# Side-chain recognition between a minibinder and an anti-sigma factor antagonist

The target is an anti-sigma factor antagonist from Streptomyces.

Target sequence: MPNLEVFTHHRPDITLMALSGEMDLASCPALEQATLVTPARRGTLHMDLSGVTFMDSSGVNLLLRLRRRLLADGGRLLVTGLREQPSDVLHVTGVDTLLDTDRTARLPAPRQP

Starting minibinder sequence: MNEDEQYKAVLEKLRKLMQREFKYFVEEEGMTPDQAESHILAHSPEFNEAFREFRVVHPKMIKEEREAKERGEN

Co-folded model of the target and the binder:
């Protein structure tokens, strides 16, 4: 059984990826592959990390790579639902200053049709 | 040291390592902030070893909290 589950929901301007489990060396390669098949050109990739209980350097670095790739394509990475441990590691590495996150408790709902 | 103190100690170690190595790669090697961060995350043995300590301390605590919630305990 994988230690990270990924649920993907496609909309015209936004792709939601809801994650559950751990973002680490074992799970990040498959997660990155899942992000490559998303159709979110010039749109938002919304990664909902509310089910992520643990993140290591592989997970942090993956978020950086996704950010760079999406920005190069004219898109955007949005990260929401950070639990205590993922939020702490993003903070001590300074990566939280580079990401669009829900640091203010709540983010607005995705765009209404 | 209890598990909360161990967790915070590992976080502080990570913070100090990141600060030291980030300053070095930006100021001495002339990397951009993004380059320095990516380099440290991918390459630094000390930084990645600290994450290994972090995994030992943190997952045990999280597992216990999750199991207690599943049983309805507080």
């Amino acid at each position: 059984m994988p230690n990270l589950e990924v649920f993907t929901h496609h909309r015209p301007d936004i792709t939601l990826m809801a994650l559950s489990g751990e973002m680490d060396l074992a799970s990040c390669p498959a997660l990155e592959q899942a992000t490559l098949v998303t159709p979110a050109r010039r749109g938002t990739l919304h990664m909902d990390l509310s089910g992520v209980t643990f993140m290591d350097s592989s997970g942090v670095n993956l978020l950086l790579r996704l950010r760079r790739r999406l920005l190069a394509d004219g898109g955007r990475l949005l990260v929401t639902g950070l639990r205590e441990q993922p939020s702490d590691v993003l903070h001590v590495t300074g990566v939280d200053t580079l990401l669009d996150t829900d640091r203010t408790a709540r983010l607005p709902a995705p765009r209404q049709p | 040291m209890n598990e909360d103190e161990q967790y915070k100690a590992v976080l502080e170690k990570l913070r100090k390592l990141m600060q030291r190595e980030f300053k070095y790669f930006v100021e001495e090697e002339g990397m951009t902030p993004d380059q320095a961060e990516s380099h440290i995350l991918a390459h630094s043995p000390e930084f990645n070893e600290a994450f290994r300590e972090f995994r030992v301390v943190h997952p045990k605590m999280i597992k216990e909290e999750r199991e207690a919630k599943e049983r309805g305990e507080n």

Every complex described here is a computed model, and every binding outcome is a prediction drawn from such models, not a measurement.

## Helices 1 and 3 against the target's Asp88 and Val89

The first trial makes the substitution Y7N, and computed binding goes down sharply. In the starting design, Tyr7 on binder helix 1 lies against the target's Asp88 and hydrogen-bonds to it. With asparagine there, the model cannot place the binder reliably. Asparagine can also donate a hydrogen bond, but it probably lacks the reach and broad surface of the tyrosine ring. The starting design remains the incumbent, the best design so far and the basis for the next trial.

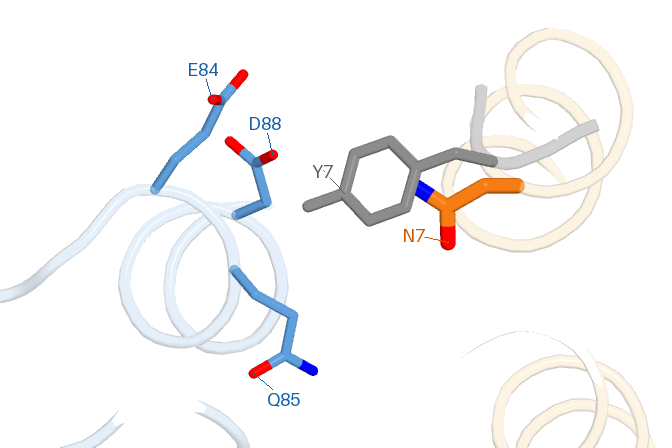
Y7N is shown near the target's Glu84, Gln85 and Asp88, with the old side chain in gray, the new one in orange and target residues in blue. Here and below, any dashes link polar atoms that lie close in one sampled model; the description keeps to bonds found in a majority of the models.

Trial 2, F51M on helix 3, is predicted to improve binding. The binder's Phe51 rests against the target's Asp56, Ser57 and Val89, and methionine meets the same residues, so the contacts alone do not explain the gain. A flexible nonpolar chain may fit this partly polar surface more easily than a rigid ring. The variant becomes the incumbent.

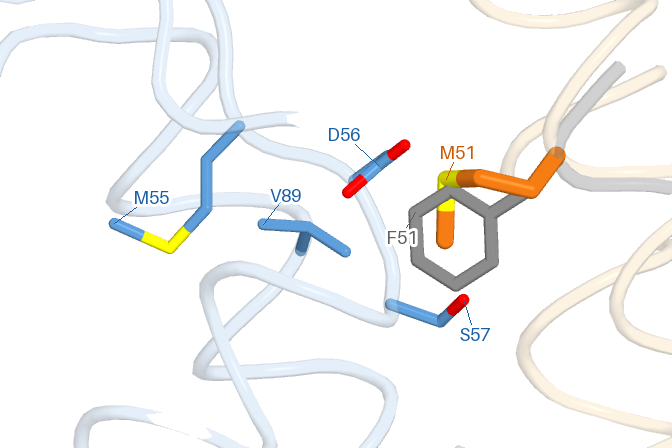
F51M is shown with the target's Met55, Asp56, Ser57 and Val89.

With L17I/D34E/F54L in trial 3, computed binding goes up. Position 17 on binder helix 1 has no lasting contact with the target in either form. On helix 2, Asp34 grazes the target's Arg67 and Leu98, whereas the longer Glu34 grazes Arg68. On helix 3, leucine at position 54 only brushes the target's Gln85 and Val89, against which phenylalanine sits firmly. The binder's Glu37 also loses its packing against the target's Val95. These lighter contacts offer no clear reason for the gain, and no single substitution can take the credit. All three are carried forward.

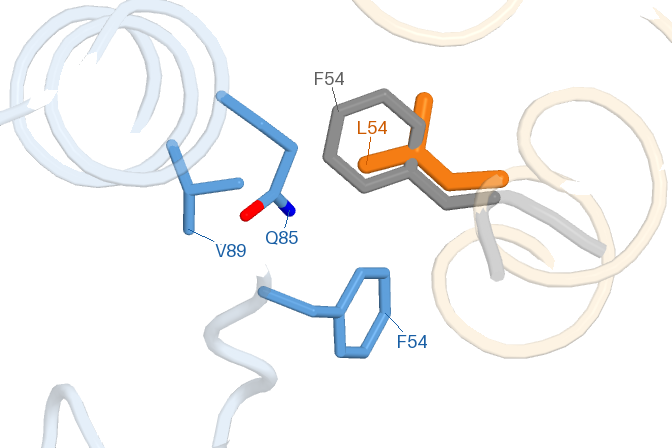
The binder's F54L is shown beside the target's own Phe54, Gln85 and Val89.

Trial 4 tests L11F on helix 1, which is predicted to be strongly deleterious. The binder's Leu11 sits against the target's Asp88 and Val92, and phenylalanine keeps those partners. The contacts leave the loss unexplained, though the larger, flatter ring may fit poorly where the two helices meet. Leu11 stays.

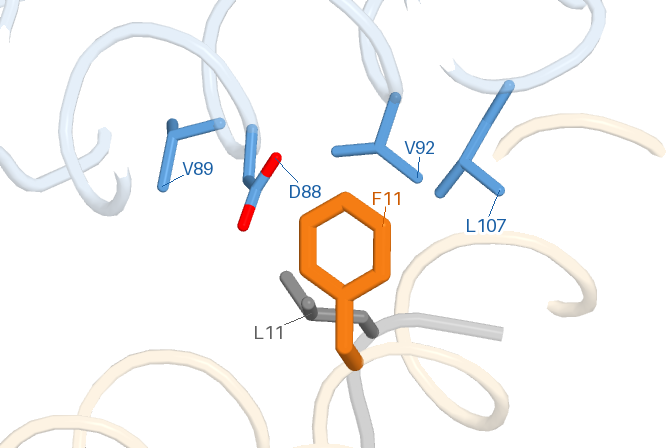
L11F is shown with the target's Asp88, Val89, Val92 and Leu107.

The L11K/M51G/R55Y variant of trial 5 is far less likely to bind, by the model, and has no dependable bound arrangement. In the incumbent, Leu11 covers the target's Asp88 and Val92, and Met51 now rests on its Asp56 and Val89. Arg55, on binder helix 3, forms salt bridges with the target's Glu22 and Asp24 while leaning on its Phe54. The substitutions put a charge at one nonpolar contact, strip the side chain from another and remove the partner of an acidic patch; glycine may also weaken the helix. Any of these could contribute, and none is kept.

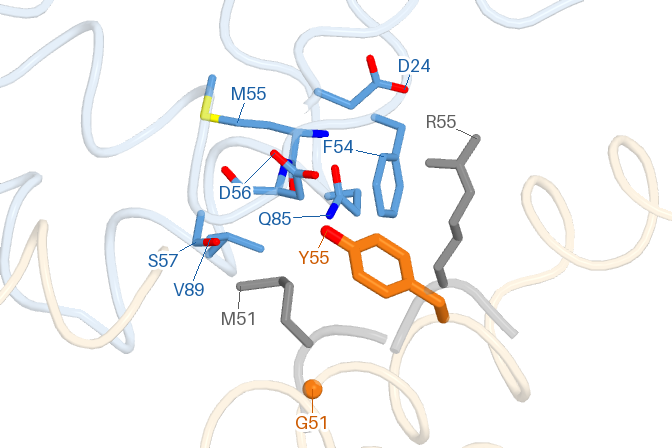
R55Y and M51G are overlaid on the earlier design's pose, near the target's Asp24, Phe54, Asp56 and Val89.

In trial 6, M51R alone is predicted to impair binding severely. The binder's Met51 lies against the target's Asp56 and Val89, but with arginine no convincing complex emerges. Although arginine might seem a natural partner for Asp56, the site apparently suits an uncharged, hydrophobic group, perhaps because burying a charge beside Val89 costs too much. The incumbent retains methionine.

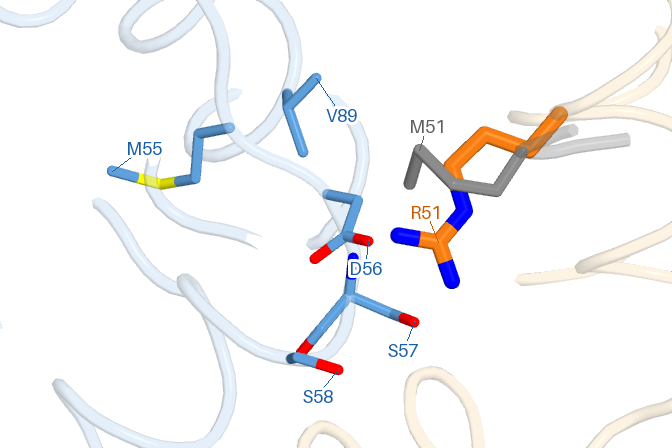
M51R is overlaid on the earlier design's pose, among the target's Met55, Asp56, Ser57, Ser58 and Val89.

## The start of helix 1 and the target's Glu84

Trial 7 introduces D4R, and computed binding goes up sharply. Asp4, near the start of binder helix 1, makes no persistent contact, whereas Arg4 forms a salt bridge with the target's Glu84. Elsewhere, the binder's His58 gains contact with the target's Phe54. Reversing the charge both supplies an ion pair and removes a likely repulsion from an acidic stretch of the target, and either could underlie the gain. This variant is the new incumbent.

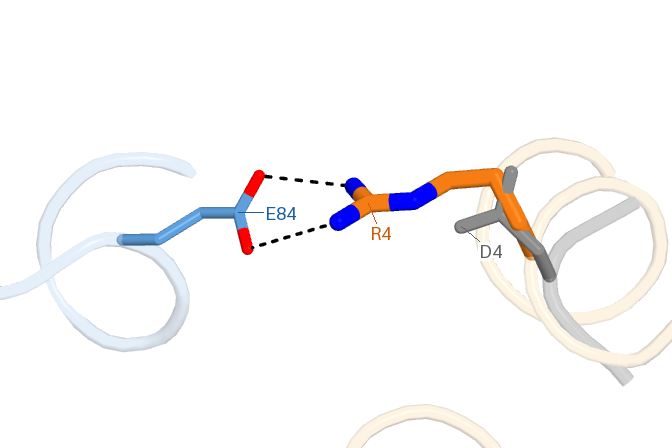
D4R is shown with the target's Glu84.

## Helix 2, position 15 and the surface around the target's Thr93

E37F/S38E/V56K, in trial 8, is predicted to be roughly neutral. On binder helix 2, Glu37 only skims the target's Leu64, Thr93, Gly94 and Val95, while Phe37 settles against Gly94, Val95 and Leu98. The binder's Ser38 hydrogen-bonds to the target's Asn61. Glu38 keeps only the backbone part of that bonding, but lies against Asn61 and Leu64 and forms a salt bridge with the target's Arg68. Position 56 on helix 3 engages nothing on the target either way. The new contacts look chemically sensible but bring no net advantage, and the incumbent stands.

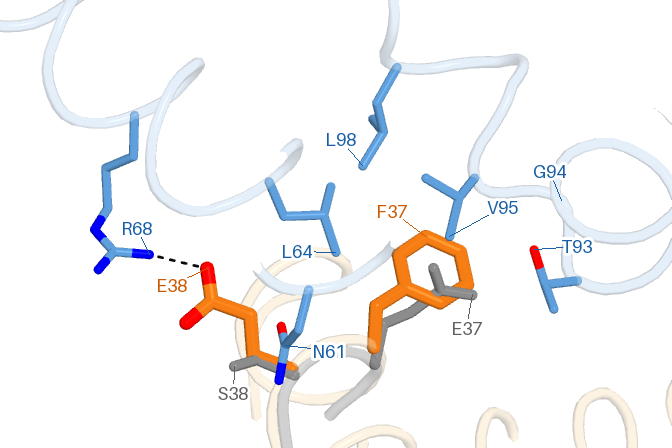
E37F and S38E are shown with the target's Asn61, Leu64, Arg68, Gly94, Val95 and Leu98.

Trial 9 combines R15K/T32S/E37K and leaves computed binding about where it is. On binder helix 1, lysine at position 15 rests on the target's Val92 as arginine does, plausibly through the hydrocarbon stem they share. Binder position 32, in a loop, has no regular target partner before or after. Lys37 replaces the glancing contacts of glutamate with a hydrogen bond to the backbone of the target's Thr93, a bond that may gain little in competition with water. The substitutions are not adopted.

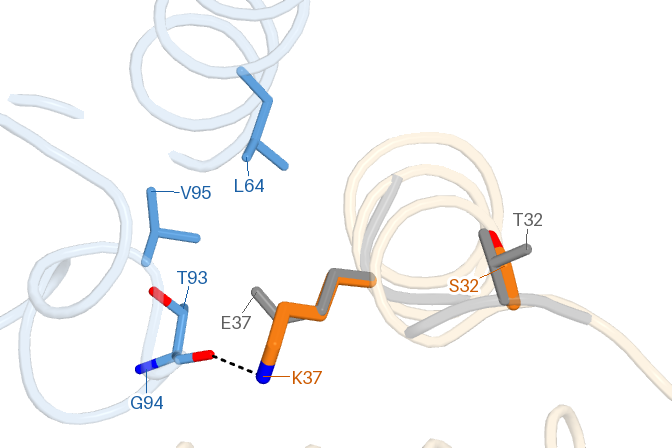
E37K and T32S are shown with the target's Leu64, Thr93, Gly94 and Val95.

After R15W in trial 10, the design is about as likely to bind as the incumbent, by the model. Tryptophan preserves the contact with the target's Val92 and reaches its C-terminal tail, touching Pro110 and hydrogen-bonding to the backbone of Pro108. The target's Arg111 also comes to lie against the binder's Phe22 and pairs with its Glu37. A proline-rich tail is likely to be mobile, so the cost of holding it still may cancel these additions. Arg15 remains.

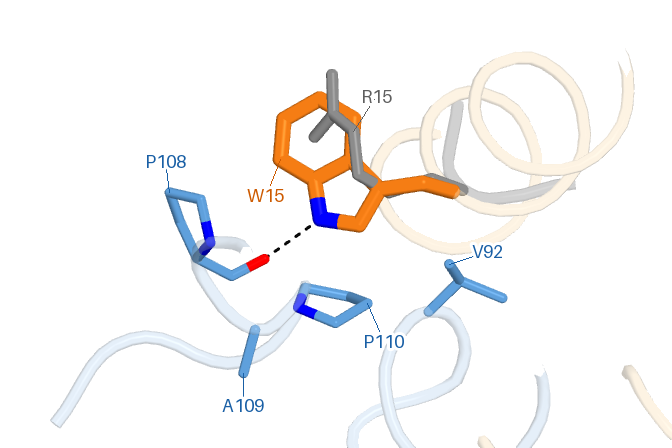
R15W is shown with the target's Val92, Pro108, Ala109 and Pro110.

Trial 11, L11Q/E34F/L41E, is predicted to be highly deleterious, and the binder's position on the target becomes uncertain. In the incumbent, Leu41 on helix 2 nestles against the target's Ser57, Val60 and Asn61, Glu34 now forms salt bridges with its Arg67 and Arg68, and Leu11 meets its Asp88 and Val92. The variant puts polar groups where leucines pack and a nonpolar ring where charges pair. That mismatch is a likely cause, although the shares of the three substitutions cannot be separated. The incumbent is unchanged.

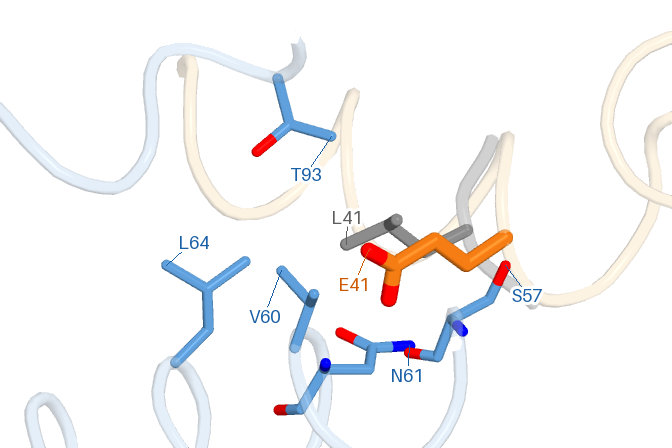
L41E is overlaid on the earlier design's pose, beside the target's Ser57, Val60, Asn61, Leu64 and Thr93.

With R15K/E37F/S38E in trial 12, computed binding hardly moves. The binder's Lys15 takes over arginine's contact with the target's Val92. As in trial 8, Phe37 turns a light touch into packing against the target's Gly94, Val95 and Leu98, and Glu38 trades part of serine's hydrogen bonding for packing on Asn61 and Leu64 and an ion pair with Arg68. The repeat suggests that extra contact along this edge of helix 2 is tolerated without being rewarded. Nothing is carried forward.

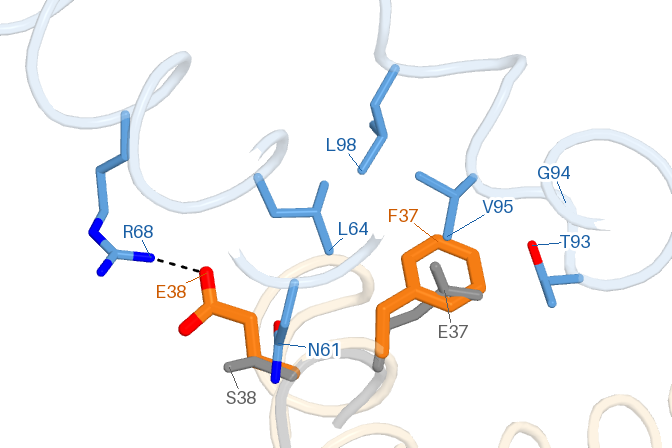
E37F and S38E appear beside the target's Asn61, Leu64, Arg68, Thr93, Gly94, Val95 and Leu98.

Trial 13 makes R15K/E37R/R55K, with essentially no predicted effect on binding. The binder's Lys15 again sits on the target's Val92. Arg37 engages more closely than glutamate, hydrogen-bonding to the backbone of the target's Thr93 and lying against Gly94. On helix 3, Lys55 keeps the salt bridge to the target's Asp24 and the contact with its Phe54, but loses the bridge to Glu22. A long, positive side chain may therefore be enough at position 55, though the other substitutions could mask a cost. The incumbent holds.

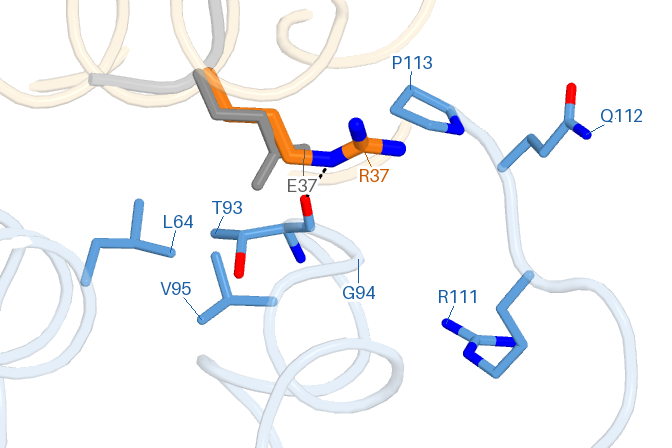
E37R is shown with target residues including Leu64, Thr93, Gly94, Val95 and Arg111.

## Around the target's Glu84 and Gln85

In trial 14, L11M/L54F/M61H is predicted to impair binding greatly. The binder's Met11 keeps leucine's partners, the target's Asp88 and Val92. On helix 3, Leu54 lightly touches the target's Phe54, Gln85 and Val89, whereas phenylalanine presses on Gln85 alone. His61 turns methionine's faint contact with the target's Glu84 into a hydrogen bond, and the binder's His58 gains one to the backbone of the target's Thr53. These contacts do not account for the loss. Trial 4 suggests a sensitivity to shape at position 11, but this variant also undoes part of trial 3, so the cause stays open. It is set aside.

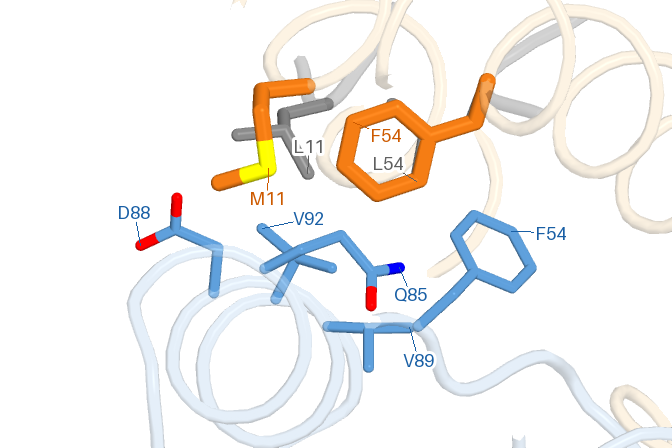
L11M and L54F are shown with the target's Phe54, Gln85, Asp88, Val89 and Val92.

H58Y, the substitution of trial 15, is predicted to be about neutral. Histidine and tyrosine at this helix 3 position both lie against the target's Phe54 and Gln85. Either flat ring appears to serve, with no evident use for the added hydroxyl. His58 is retained.

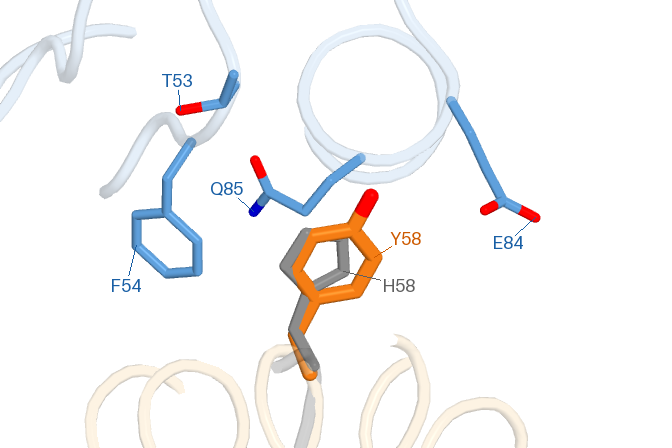
H58Y is shown with the target's Thr53, Phe54, Glu84 and Gln85.

Trial 16 tests R4H, and computed binding stays nearly level. The salt bridge from the binder's Arg4 to the target's Glu84 gives way to a marginal contact, while the binder's Glu37 settles against the target's Thr93. Since the bridge can go at little cost, the large gain in trial 7 may owe more to removing aspartate than to forming that particular ion pair. The incumbent keeps Arg4.

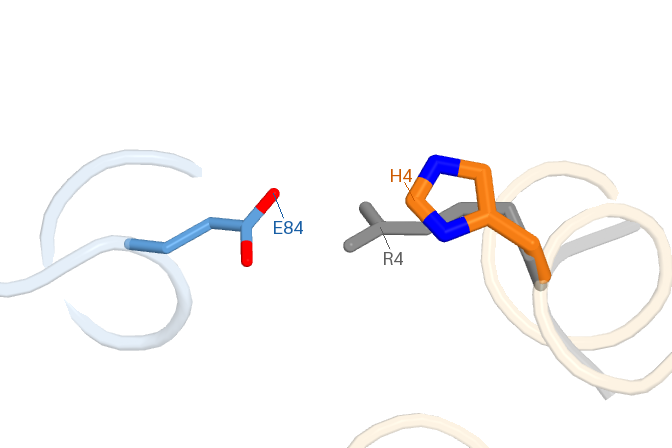
R4H is shown with the target's Glu84.

Y7Q in trial 17 makes the design less likely to bind, by the model. The incumbent's Tyr7 lies across the target's Gln85 and Asp88 and hydrogen-bonds to the latter. Glutamine only just reaches Asp88, and the binder's Met51 loses contact with the target's Val89. The penalty is milder than that of asparagine, albeit in a different background, and both results suggest that a smaller amide cannot match the reach and surface of tyrosine. Tyr7 stays.

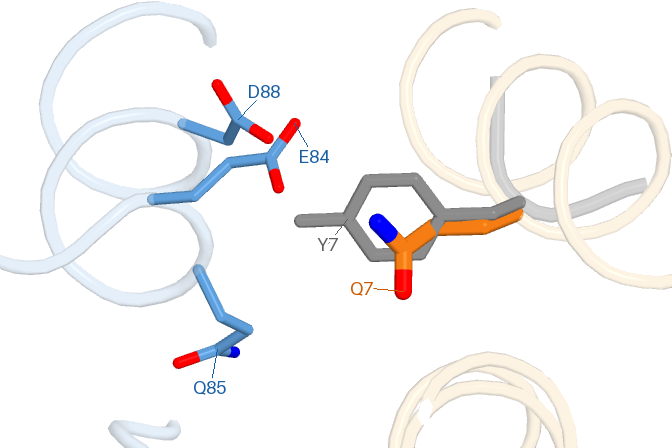
Y7Q is shown with the target's Glu84, Gln85 and Asp88.

## The patch around the target's Ser57 and Val60

Trial 18 combines R4I/L41F/F47D, and computed binding goes down steeply, with no well-defined complex. In the incumbent, Arg4 pairs with the target's Glu84, Leu41 fits against its Ser57, Val60 and Asn61, and Phe47 on helix 3 covers its Ser57 and Thr93. Because histidine can stand in for Arg4, crowding at position 41 and a charge in place of the ring at position 47 are the likelier causes, but neither is tested alone. The incumbent is kept.

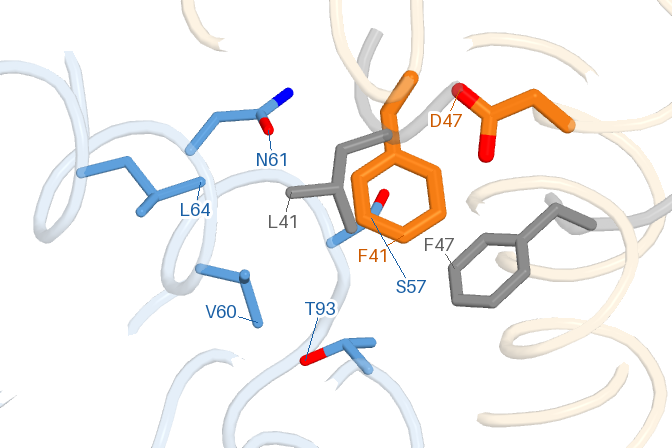
L41F and F47D are overlaid on the earlier design's pose, with the target's Ser57, Val60, Asn61, Leu64 and Thr93.

## The interface as a whole

The best design overall is the incumbent from trial 7, which carries D4R/L17I/D34E/F51M/F54L. It is predicted to bind far better than the starting design, and its interface is modeled with confidence.

Final sequence: MNEREQYKAVLEKLRKIMQREFKYFVEEEGMTPEQAESHILAHSPEFNEAMRELRVVHPKMIKEEREAKERGEN

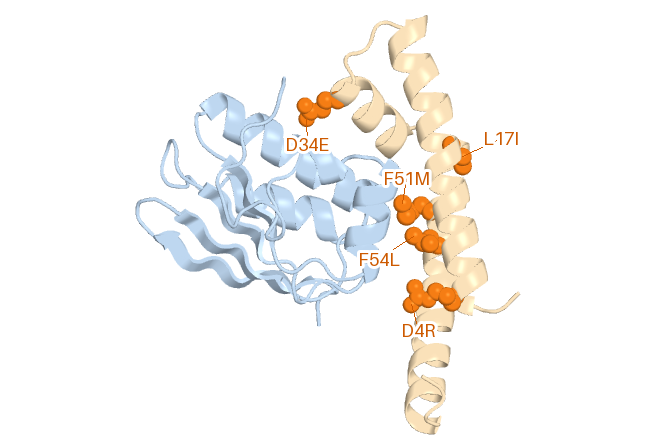
The whole final complex is shown with the target in pale blue, the binder in pale orange and the side chains that differ from the start as orange spheres.

The predictions favor a binder with well-fitted, uncharged side chains at the center of the interface and complementary charges around it. Single substitutions give the clearest preferences: tyrosine at binder position 7 for the target's Gln85 and Asp88, leucine at 11 for its Asp88 and Val92, and methionine at 51 for its Asp56 and Val89. At position 4, near the target's Glu84, arginine or histidine is favored over aspartate.

Combined substitutions give less direct support for keeping the binder's Leu41 and Phe47 over the target's Ser57, Val60 and Thr93, a positive side chain at 55 beside its Glu22 and Asp24, glutamate at 34 facing its Arg67 and Arg68, and leucine at binder position 54. Position 58 accepts histidine or tyrosine, and positions 15, 37 and 38 tolerate varied side chains without profiting from added contacts.

The predictions argue against small amides at position 7, a bulky ring at 11 and arginine at 51. More tentatively, they disfavor any charge at the binder's other nonpolar contact positions 11, 41 and 47.